# Side-chain replacements in a minibinder against a Nitrosomonas PAS domain protein

The target is a PAS domain-containing protein from Nitrosomonas, possibly just one domain of it: MSITSKALLRNNFTAKAEINESEYVVLILSEDGIIRDCNKAGADLLGGWPKNLPKLHISRLLPKLAEIDLLKGEQANPYLRFLSRIGHHFEVVSMSGVHFAGKLFFSDMKDCGSHRMIIMIYPVYQEHTLH

The starting design is a minibinder of 89 residues: MKEFSFSFYKDIVKALKKILKEFPVNTEGEKKVKEKVEQILKGRPTVKEIKEAIKELKEINKEFDNEYVFPFIALASVLLSLKKAEEEQ

Predicted complex (target, then binder):
């Protein structure tokens, strides 16, 4: 791996280039907010793959979600979906302490006896977009 | 990571289906987005087919705001990564 975690995040933010296989962060959560799976970009943010790490709540990466329920009843929280729809810039904090802004997309998935969340993070260019 | 690939793939497909179900289809661009995502979701798409769909989604996205198309591009890119890993076995 020739690119450091910070350099990888910078490349994803600054170029606004063609999307490659690892540009967006994709995370799968159980309904209690624990990160269960992710793509390569997610693993870079976490400093490893979820199966090889201690269980981590999503609020460690997205602090605003510590105060907002992910689900309301049987659906993704409408407030989170509203913030996503209007393009709200969420603070994202990597496990190495790098802060950046991201736009989020939320979806929920029901299987027999389980309810999971998927969160997609689209990094936004530059820290000067504080919201 | 064989377990990661299969479980993750299923979750990505479920997310694509749900997001597509909620996607409004009023313009010709939106109709094309729906058609491309449906192609990825039906059958067993090849790496080439997924690459072409992503390319087309990006072209449509240049005409539209990223908020409407970016989830599909992101999730399709994950599917591409998983399919490439499968074919290299």
């Amino acid at each position: 791996m020739s690119i450091t975690s910070k350099a990888l995040l910078r490349n994803n933010f600054t170029a606004k280039a063609e999307i490659n296989e690892s540009e967006y962060v994709v995370l799968i959560l159980s309904e209690d907010g624990i990160i269960r799976d992710c793509n390569k970009a997610g693993a870079d943010l976490l400093g490893g793959w979820p199966k090889n790490l201690p269980k981590l709540h999503i609020s460690r990466l997205l602090p605003k979600l510590a105060e907002i329920d992910l689900l309301k009843g049987e659906q993704a929280n409408p407030y989170l979906r509203f913030l996503s729809r209007i393009g709200h810039h969420f603070e994202v904090v990597s496990m190495s302490g790098v802060h950046f802004a991201g736009k989020l997309f939320f979806s929920d998935m029901k299987d027999c006896g389980s309810h999971r969340m998927i969160i997609m993070i689209y990094p936004v260019y530059q820290e000067h977009t504080l919201h | 990571m064989k377990e990661f690939s299969f479980s993750f793939y299923k979750d990505i497909v479920k997310a694509l289906k749900k997001i597509l179900k909620e996607f409004p289809v009023n313009t010709e661009g939106e109709k094309k987005v729906k058609e491309k995502v449906e192609q990825i979701l039906k059958g067993r798409p090849t790496v080439k087919e997924i690459k072409e769909a992503i390319k087309e989604l990006k072209e449509i996205n240049k005409e539209f705001d990223n908020e409407y198309v970016f989830p599909f591009i992101a999730l399709a890119s994950v599917l591409l990564s998983l399919k490439k890993a499968e074919e290299e076995q």

The site centers on the target's strands, where V26, I28, F105, I118, M120 and Y122 offer a largely nonpolar surface. Around it lie loop residues Y24 and N39 and charged side chains such as R81, D108, D111 and R116. The binder meets this surface mainly with helices 1 and 4.

Every structure here, and every gain, loss or lack of change, is a computational estimate rather than a measurement. Each variant is made from and compared with the template, meaning the best design so far. Replacements are always in the binder.

## E22Y

Would E22Y be expected to disrupt binding to the target? Yes, predicted binding is weaker.

In helix 1, the binder's E22 forms a salt bridge with target R81. Tyrosine has no negative charge to offer the arginine and finds no lasting partner, while binder K18 also stops resting against target D108. The lost charge pair is the likely cost. The starting design remains the template.

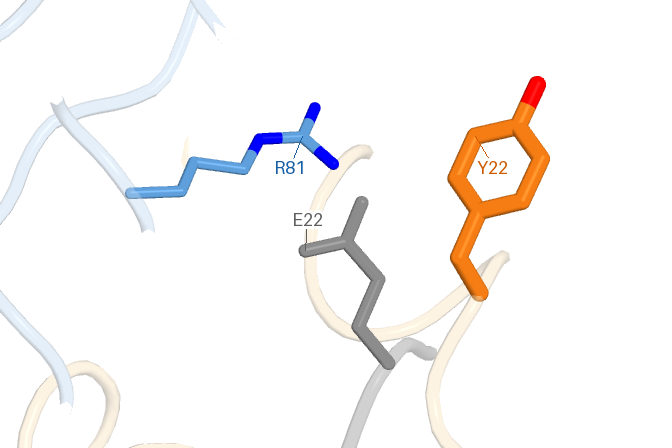
E22Y near target R81, with the old side chain in gray, the new one in orange and target residues in blue. In every panel, a dashed line is a polar contact in that particular model; the text follows the consensus of the predictions, so the two can differ.

## V78I

Would V78I be considered an affinity-maturing change? No, it erodes predicted affinity.

The binder's V78, in helix 4, lies against target V26 and N39, and isoleucine touches the same pair. The contacts therefore do not explain the decline, though the extra carbon may crowd a space that valine already fills. V78 stays.

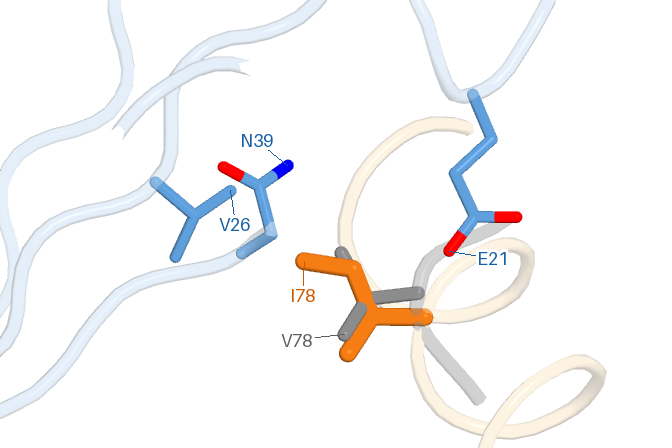
V78I with target E21, V26 and N39.

## A15N

Can you tell whether A15N affects how the binder binds the target? It seems to: predicted binding weakens sharply.

The methyl group of binder A15, in helix 1, sits against target I118. With asparagine, the complex cannot be placed reliably, so there are no new contacts to interpret. A larger, polar amide plausibly fits badly against this nonpolar strand residue. The template keeps A15.

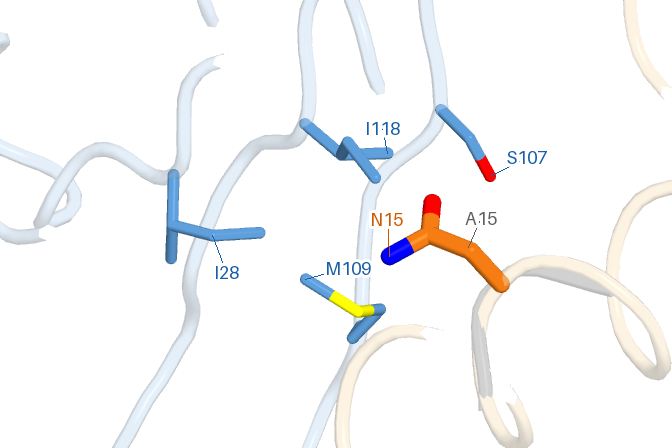
A15N laid onto the earlier design's pose, with target I28, S107, M109 and I118.

## L75E

If we swap in the L75E variant, does the binder hold onto the target any differently? Yes, its predicted hold is far weaker.

Binder L75, in helix 4, makes a hydrophobic contact with target M120. The glutamate variant yields no trustworthy arrangement of the two proteins. Burying a carboxylate against methionine would strip away its water without supplying a countercharge, which may account for the result. L75 is retained.

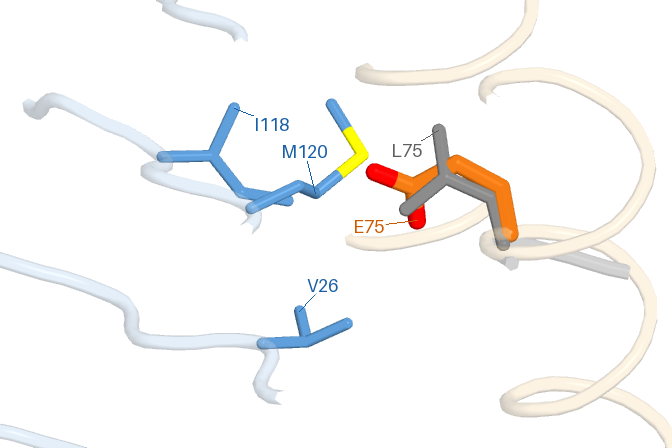
L75E laid onto the earlier design's pose, with target V26, I118 and M120.

## S77D

What happens to affinity for the target when S77D is introduced into the binder? Predicted affinity falls.

The binder's S77, in helix 4, touches target E21. Aspartate instead leans on target S22 and hydrogen-bonds to its backbone. The new bond does not yield a net gain, perhaps because it brings a negative charge close to the target's acidic E21 and E23. Serine stays.

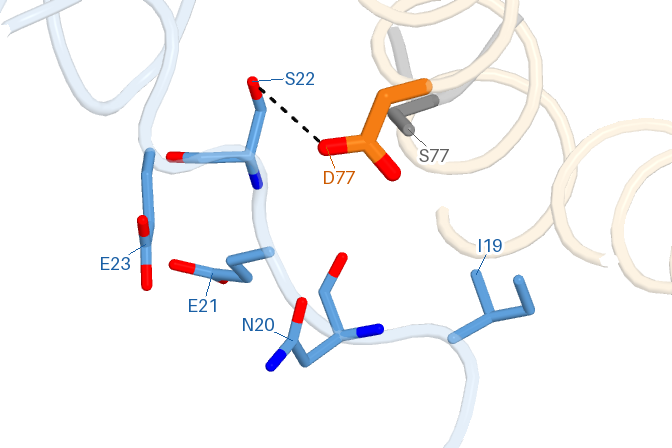
S77D with target I19, N20, E21, S22 and E23.

## F4Y

Does F4Y weaken the modelled interaction between the binder and the target? No, the interaction is predicted to tighten greatly.

Binder F4, in a loop near the N-terminus, rests on target D37. Tyrosine only grazes target C38 and N39, but the binder shifts position. Its E3 gains a salt bridge with target K51, its E67 reaches target Y122 and its F70 reaches target M120, while its F8 leaves target N39.

The added hydroxyl may suit this polar edge, although the benefit seems to come more from the repositioning than from tyrosine's own contacts. This variant becomes the template.

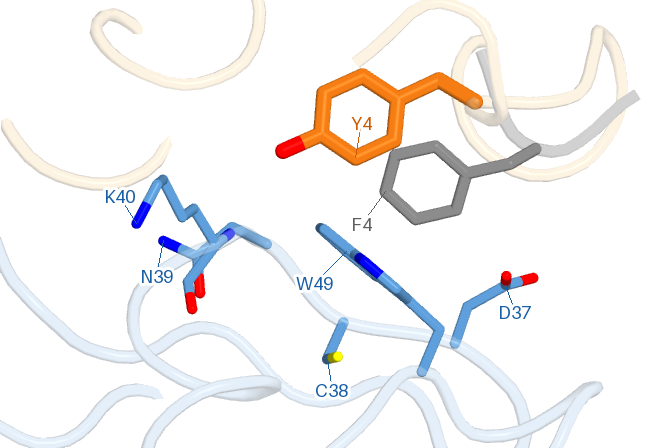
F4Y with target D37, C38, N39, K40 and W49.

## E22Y on the Y4 template

Would E22Y be expected to disrupt binding in this background? Yes, predicted binding is severely disrupted.

Binder E22 still pairs with target R81, and tyrosine again makes no persistent contact. This time the binder also moves, and its I19 comes away from target F105. Losses in both backgrounds suggest that the salt bridge helps hold this end of helix 1 in place. E22 is kept.

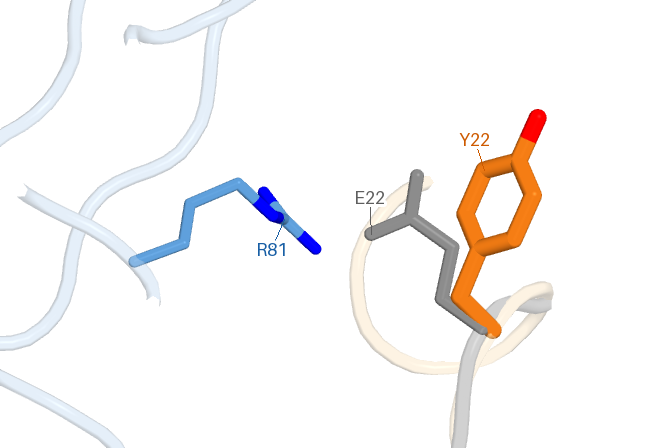
E22Y in the Y4 background, with target R81.

## N66T

Would N66T count as an affinity-maturing change? No, predicted affinity declines.

Binder N66, in the loop before helix 4, only brushes target K103, and threonine has no regular partner at all. The binder shifts, bringing its E3 against target W49 and taking its E67 off target Y122. With so little direct contact at stake, the branched threonine may act by altering the loop's shape. The template is unchanged.

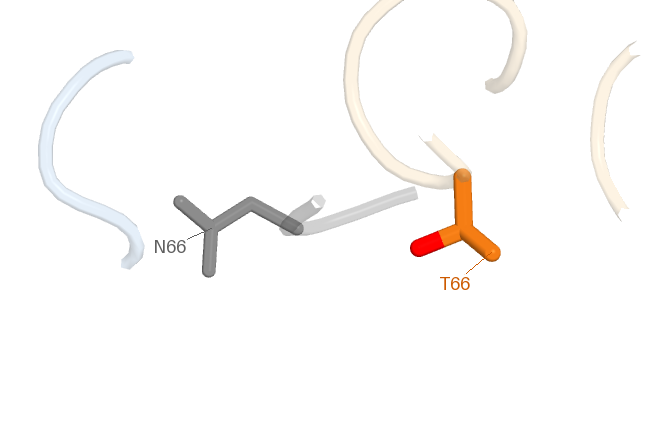
N66T with the old binder laid onto the new pose, where no target residue is close enough to be drawn.

## P71M

Can you tell whether P71M affects how the binder binds the target? It seems to: predicted binding improves.

In helix 4, binder P71 lies against target F105 and M120. Methionine keeps both partners, but the binder settles differently. Its K58 now rests on and hydrogen-bonds to target Y24, and its E67 forms a salt bridge with target R81. In exchange, binder E3, A15 and I19 lose their contacts with target K51, I118 and F105, respectively.

A flexible, nonpolar side chain may fit this hydrophobic patch better, and removing proline may also relax the helix. The template now carries both F4Y and P71M.

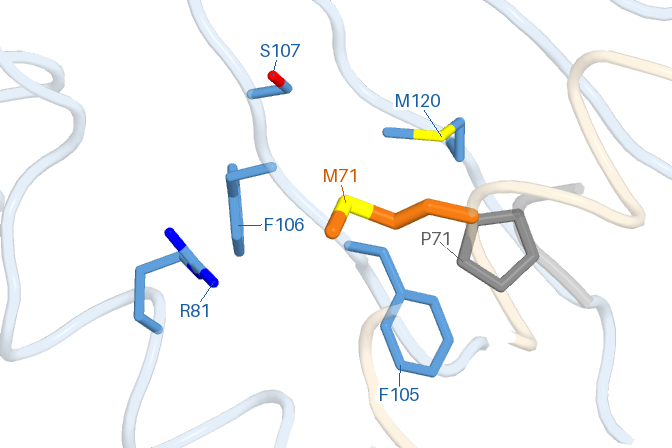
P71M with target R81, F105, F106, S107 and M120.

## A74G

If we swap in the A74G variant, does the binder hold on any differently? Yes, it is predicted to lose much of its hold.

Binder A74, in helix 4, nestles among target Y24, M120 and Y122. Glycine makes only faint contact with target Y24 and V26. Binder K58 also loses target Y24, and binder D11 loses target I28. Removing the methyl group probably leaves a gap and makes the helix less stable. A74 stays.

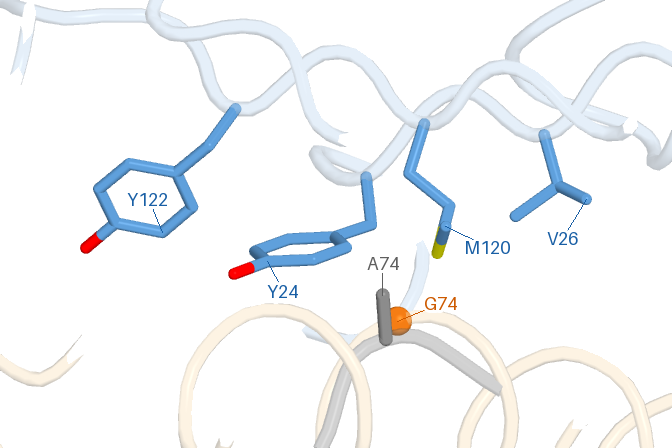
A74G with target Y24, V26, M120 and Y122.

## E67S

What happens to affinity when E67S is introduced into the binder? Predicted affinity falls steeply.

Binder E67, in helix 4, pairs with target R81 and lies along target S84, R85 and F105. Short, neutral serine keeps none of these contacts. The binder shifts, and although its A15 regains target I118, its K58 leaves target Y24 and its F70 loses a backbone hydrogen bond to target Y122. Charge, reach or both could be what is missing. E67 is retained.

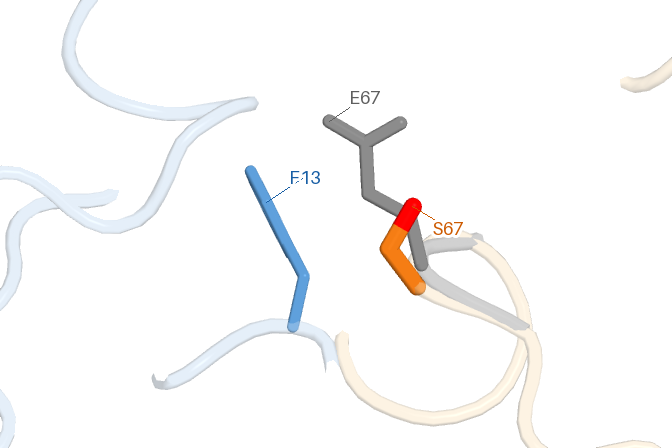
E67S with the old binder laid onto the new pose, showing target F13.

## K58L

Does K58L weaken the modelled interaction with the target? Yes, it weakens it greatly.

From helix 3, binder K58 lies against target Y24 and hydrogen-bonds to it. Leucine cannot make that bond and touches target E18 instead as the binder moves. Binder E3, S5 and A15 gain contacts with target W49, D37 and I118, respectively. However, binder E67 parts from target R81 and S84, and binder K18 no longer rests on target D108. Lysine's long chain and polar tip appear to help fix the orientation, and K58 stays.

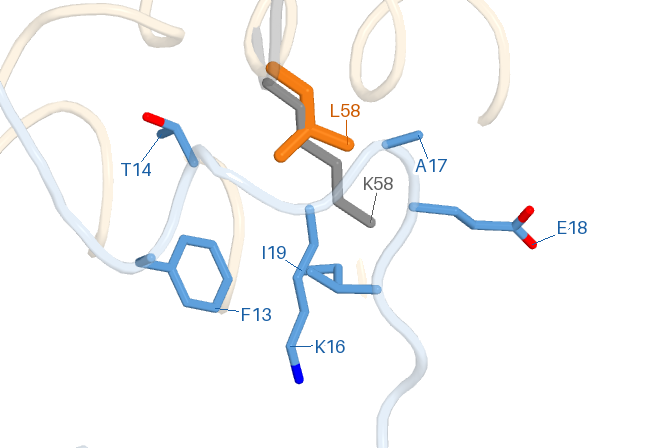
K58L with the old binder laid onto the new pose, showing target F13, T14, K16, A17, E18 and I19.

## K14R

Would K14R be expected to disrupt binding to the target? No, predicted binding looks undisturbed.

Binder K14, in helix 1, lies against target M109 and D111 and forms a salt bridge with the latter. Arginine preserves the bridge and the M109 contact, though it comes near the like charge of target R116, and binder D11 slips off target I28. Either positive side chain seems to serve. With no clear gain, the template keeps lysine.

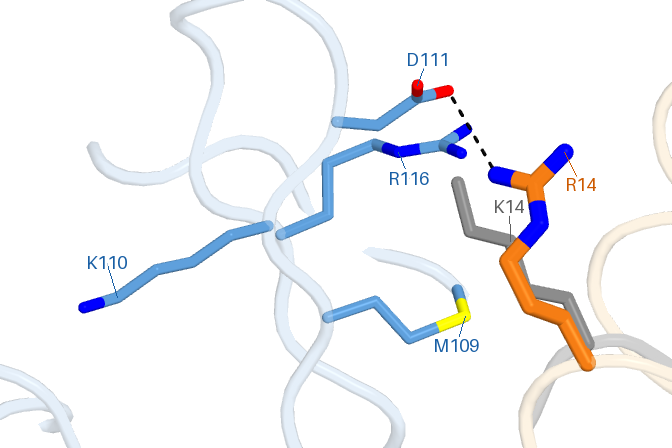
K14R with target M109, K110, D111 and R116.

## S77H

Would S77H be considered an affinity-maturing change? No, it erodes predicted affinity severely.

In the current template, binder S77 sits against target Y24. Histidine merely skims target S22, E23 and Y24. Binder K58 loses Y24 too, and binder F70 loses its backbone hydrogen bond to target Y122. The ring may be too bulky here. Since aspartate also fares worse, this position seems to suit a small, neutral side chain. S77 remains.

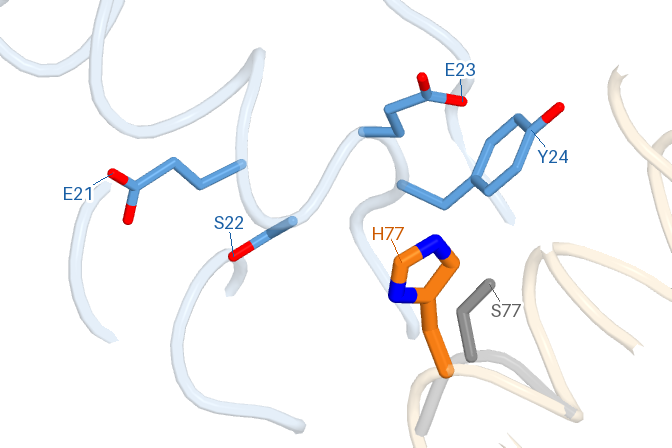
S77H with target E21, S22, E23 and Y24.

## A15S

Can you tell whether A15S affects how the binder binds the target? It seems to: predicted binding is much weaker.

Binder A15 now rests on target M109. Serine makes only glancing contact with target S107, M109 and I118, while binder D11 loses target I28 and binder K58 loses target Y24. Serine is only a little larger than alanine, so together with A15N this suggests that the spot tolerates polar groups poorly. Alanine stays.

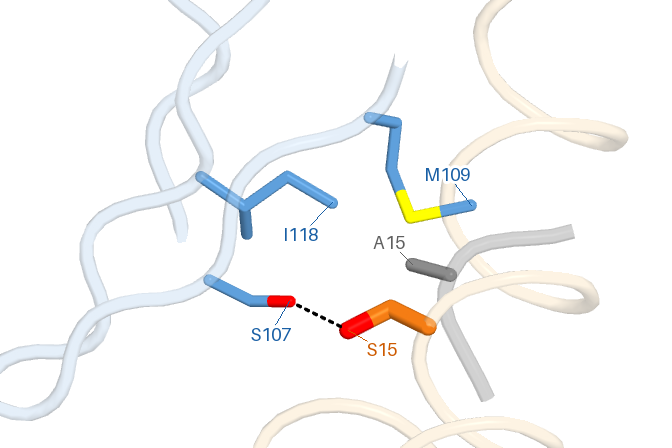
A15S with target S107, M109 and I118.

## E67M

If we swap in the E67M variant, does the binder hold on any differently? Yes, its predicted grip is far looser.

Methionine is long enough to keep binder E67's contacts with target R85 and F105, but it loses target S84 and the salt bridge to target R81. As with serine, the binder's links from K58 to target Y24 and from F70's backbone to target Y122 disappear. Length alone seems insufficient, which points to the negative charge. E67 is kept.

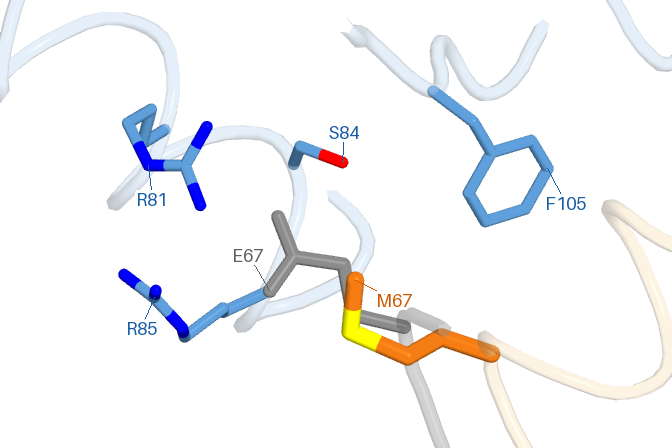
E67M with target R81, S84, R85 and F105.

## K51R

What happens to affinity when K51R is introduced into the binder? Predicted affinity holds steady.

The binder's own K51, in helix 3, makes only marginal contact with target E21, and arginine finds no consistent partner. A swap that conserves charge at the rim of the interface probably has little to disturb. The template is unchanged.

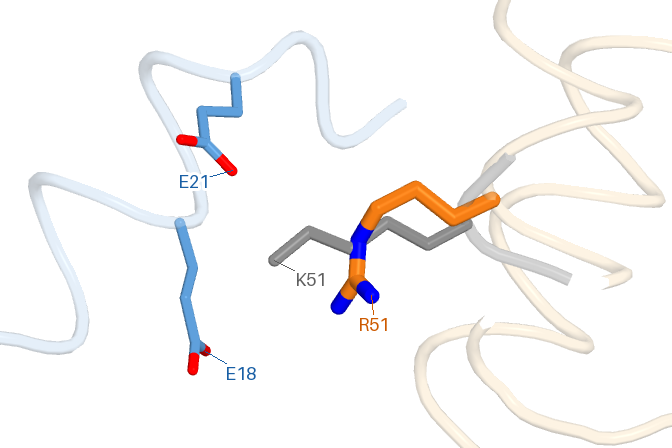
K51R with target E18 and E21.

## What this target wants from a binder

The best design overall carries F4Y and P71M and is predicted to bind far better than the start, with a confidently modelled interface: MKEYSFSFYKDIVKALKKILKEFPVNTEGEKKVKEKVEQILKGRPTVKEIKEAIKELKEINKEFDNEYVFMFIALASVLLSLKKAEEEQ

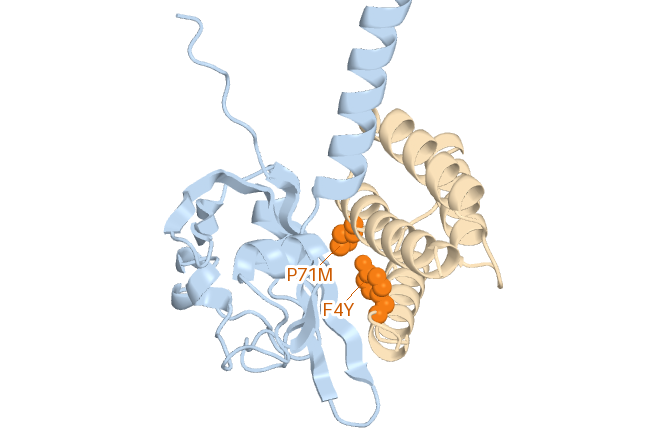
The whole final complex, with the target in pale blue, the binder in pale orange and the side chains that differ from the start as orange spheres.

The predictions favor a closely fitted nonpolar center. Binder M71 covers target F105 and M120, L75 adds to the M120 contact, and V78 meets target V26 and N39. Alanine suits binder position 15, against target M109, and position 74, among target Y24, M120 and Y122. Binder F8 and F70 contribute aromatic contacts, though neither is varied here.

Around that center, the predictions favor specific polar partners: glutamate at binder position 67 for target R81, lysine at 58 and a small serine at 77 for target Y24, and lysine or arginine at 14 for target D111. Binder D11 and K18, also untested, pair with target R116 and D108. Tyrosine is preferred to phenylalanine at binder position 4, apparently for its effect on placement. Binder E22 and N66 outperform their replacements before P71M is added, though neither is a main contact in the final model.

The changes to avoid in the binder, according to these predictions, are polar groups at 15, a negative charge at 75, glycine at 74, larger side chains at 77 or 78, and loss of the charged side chains that reach target R81 and Y24.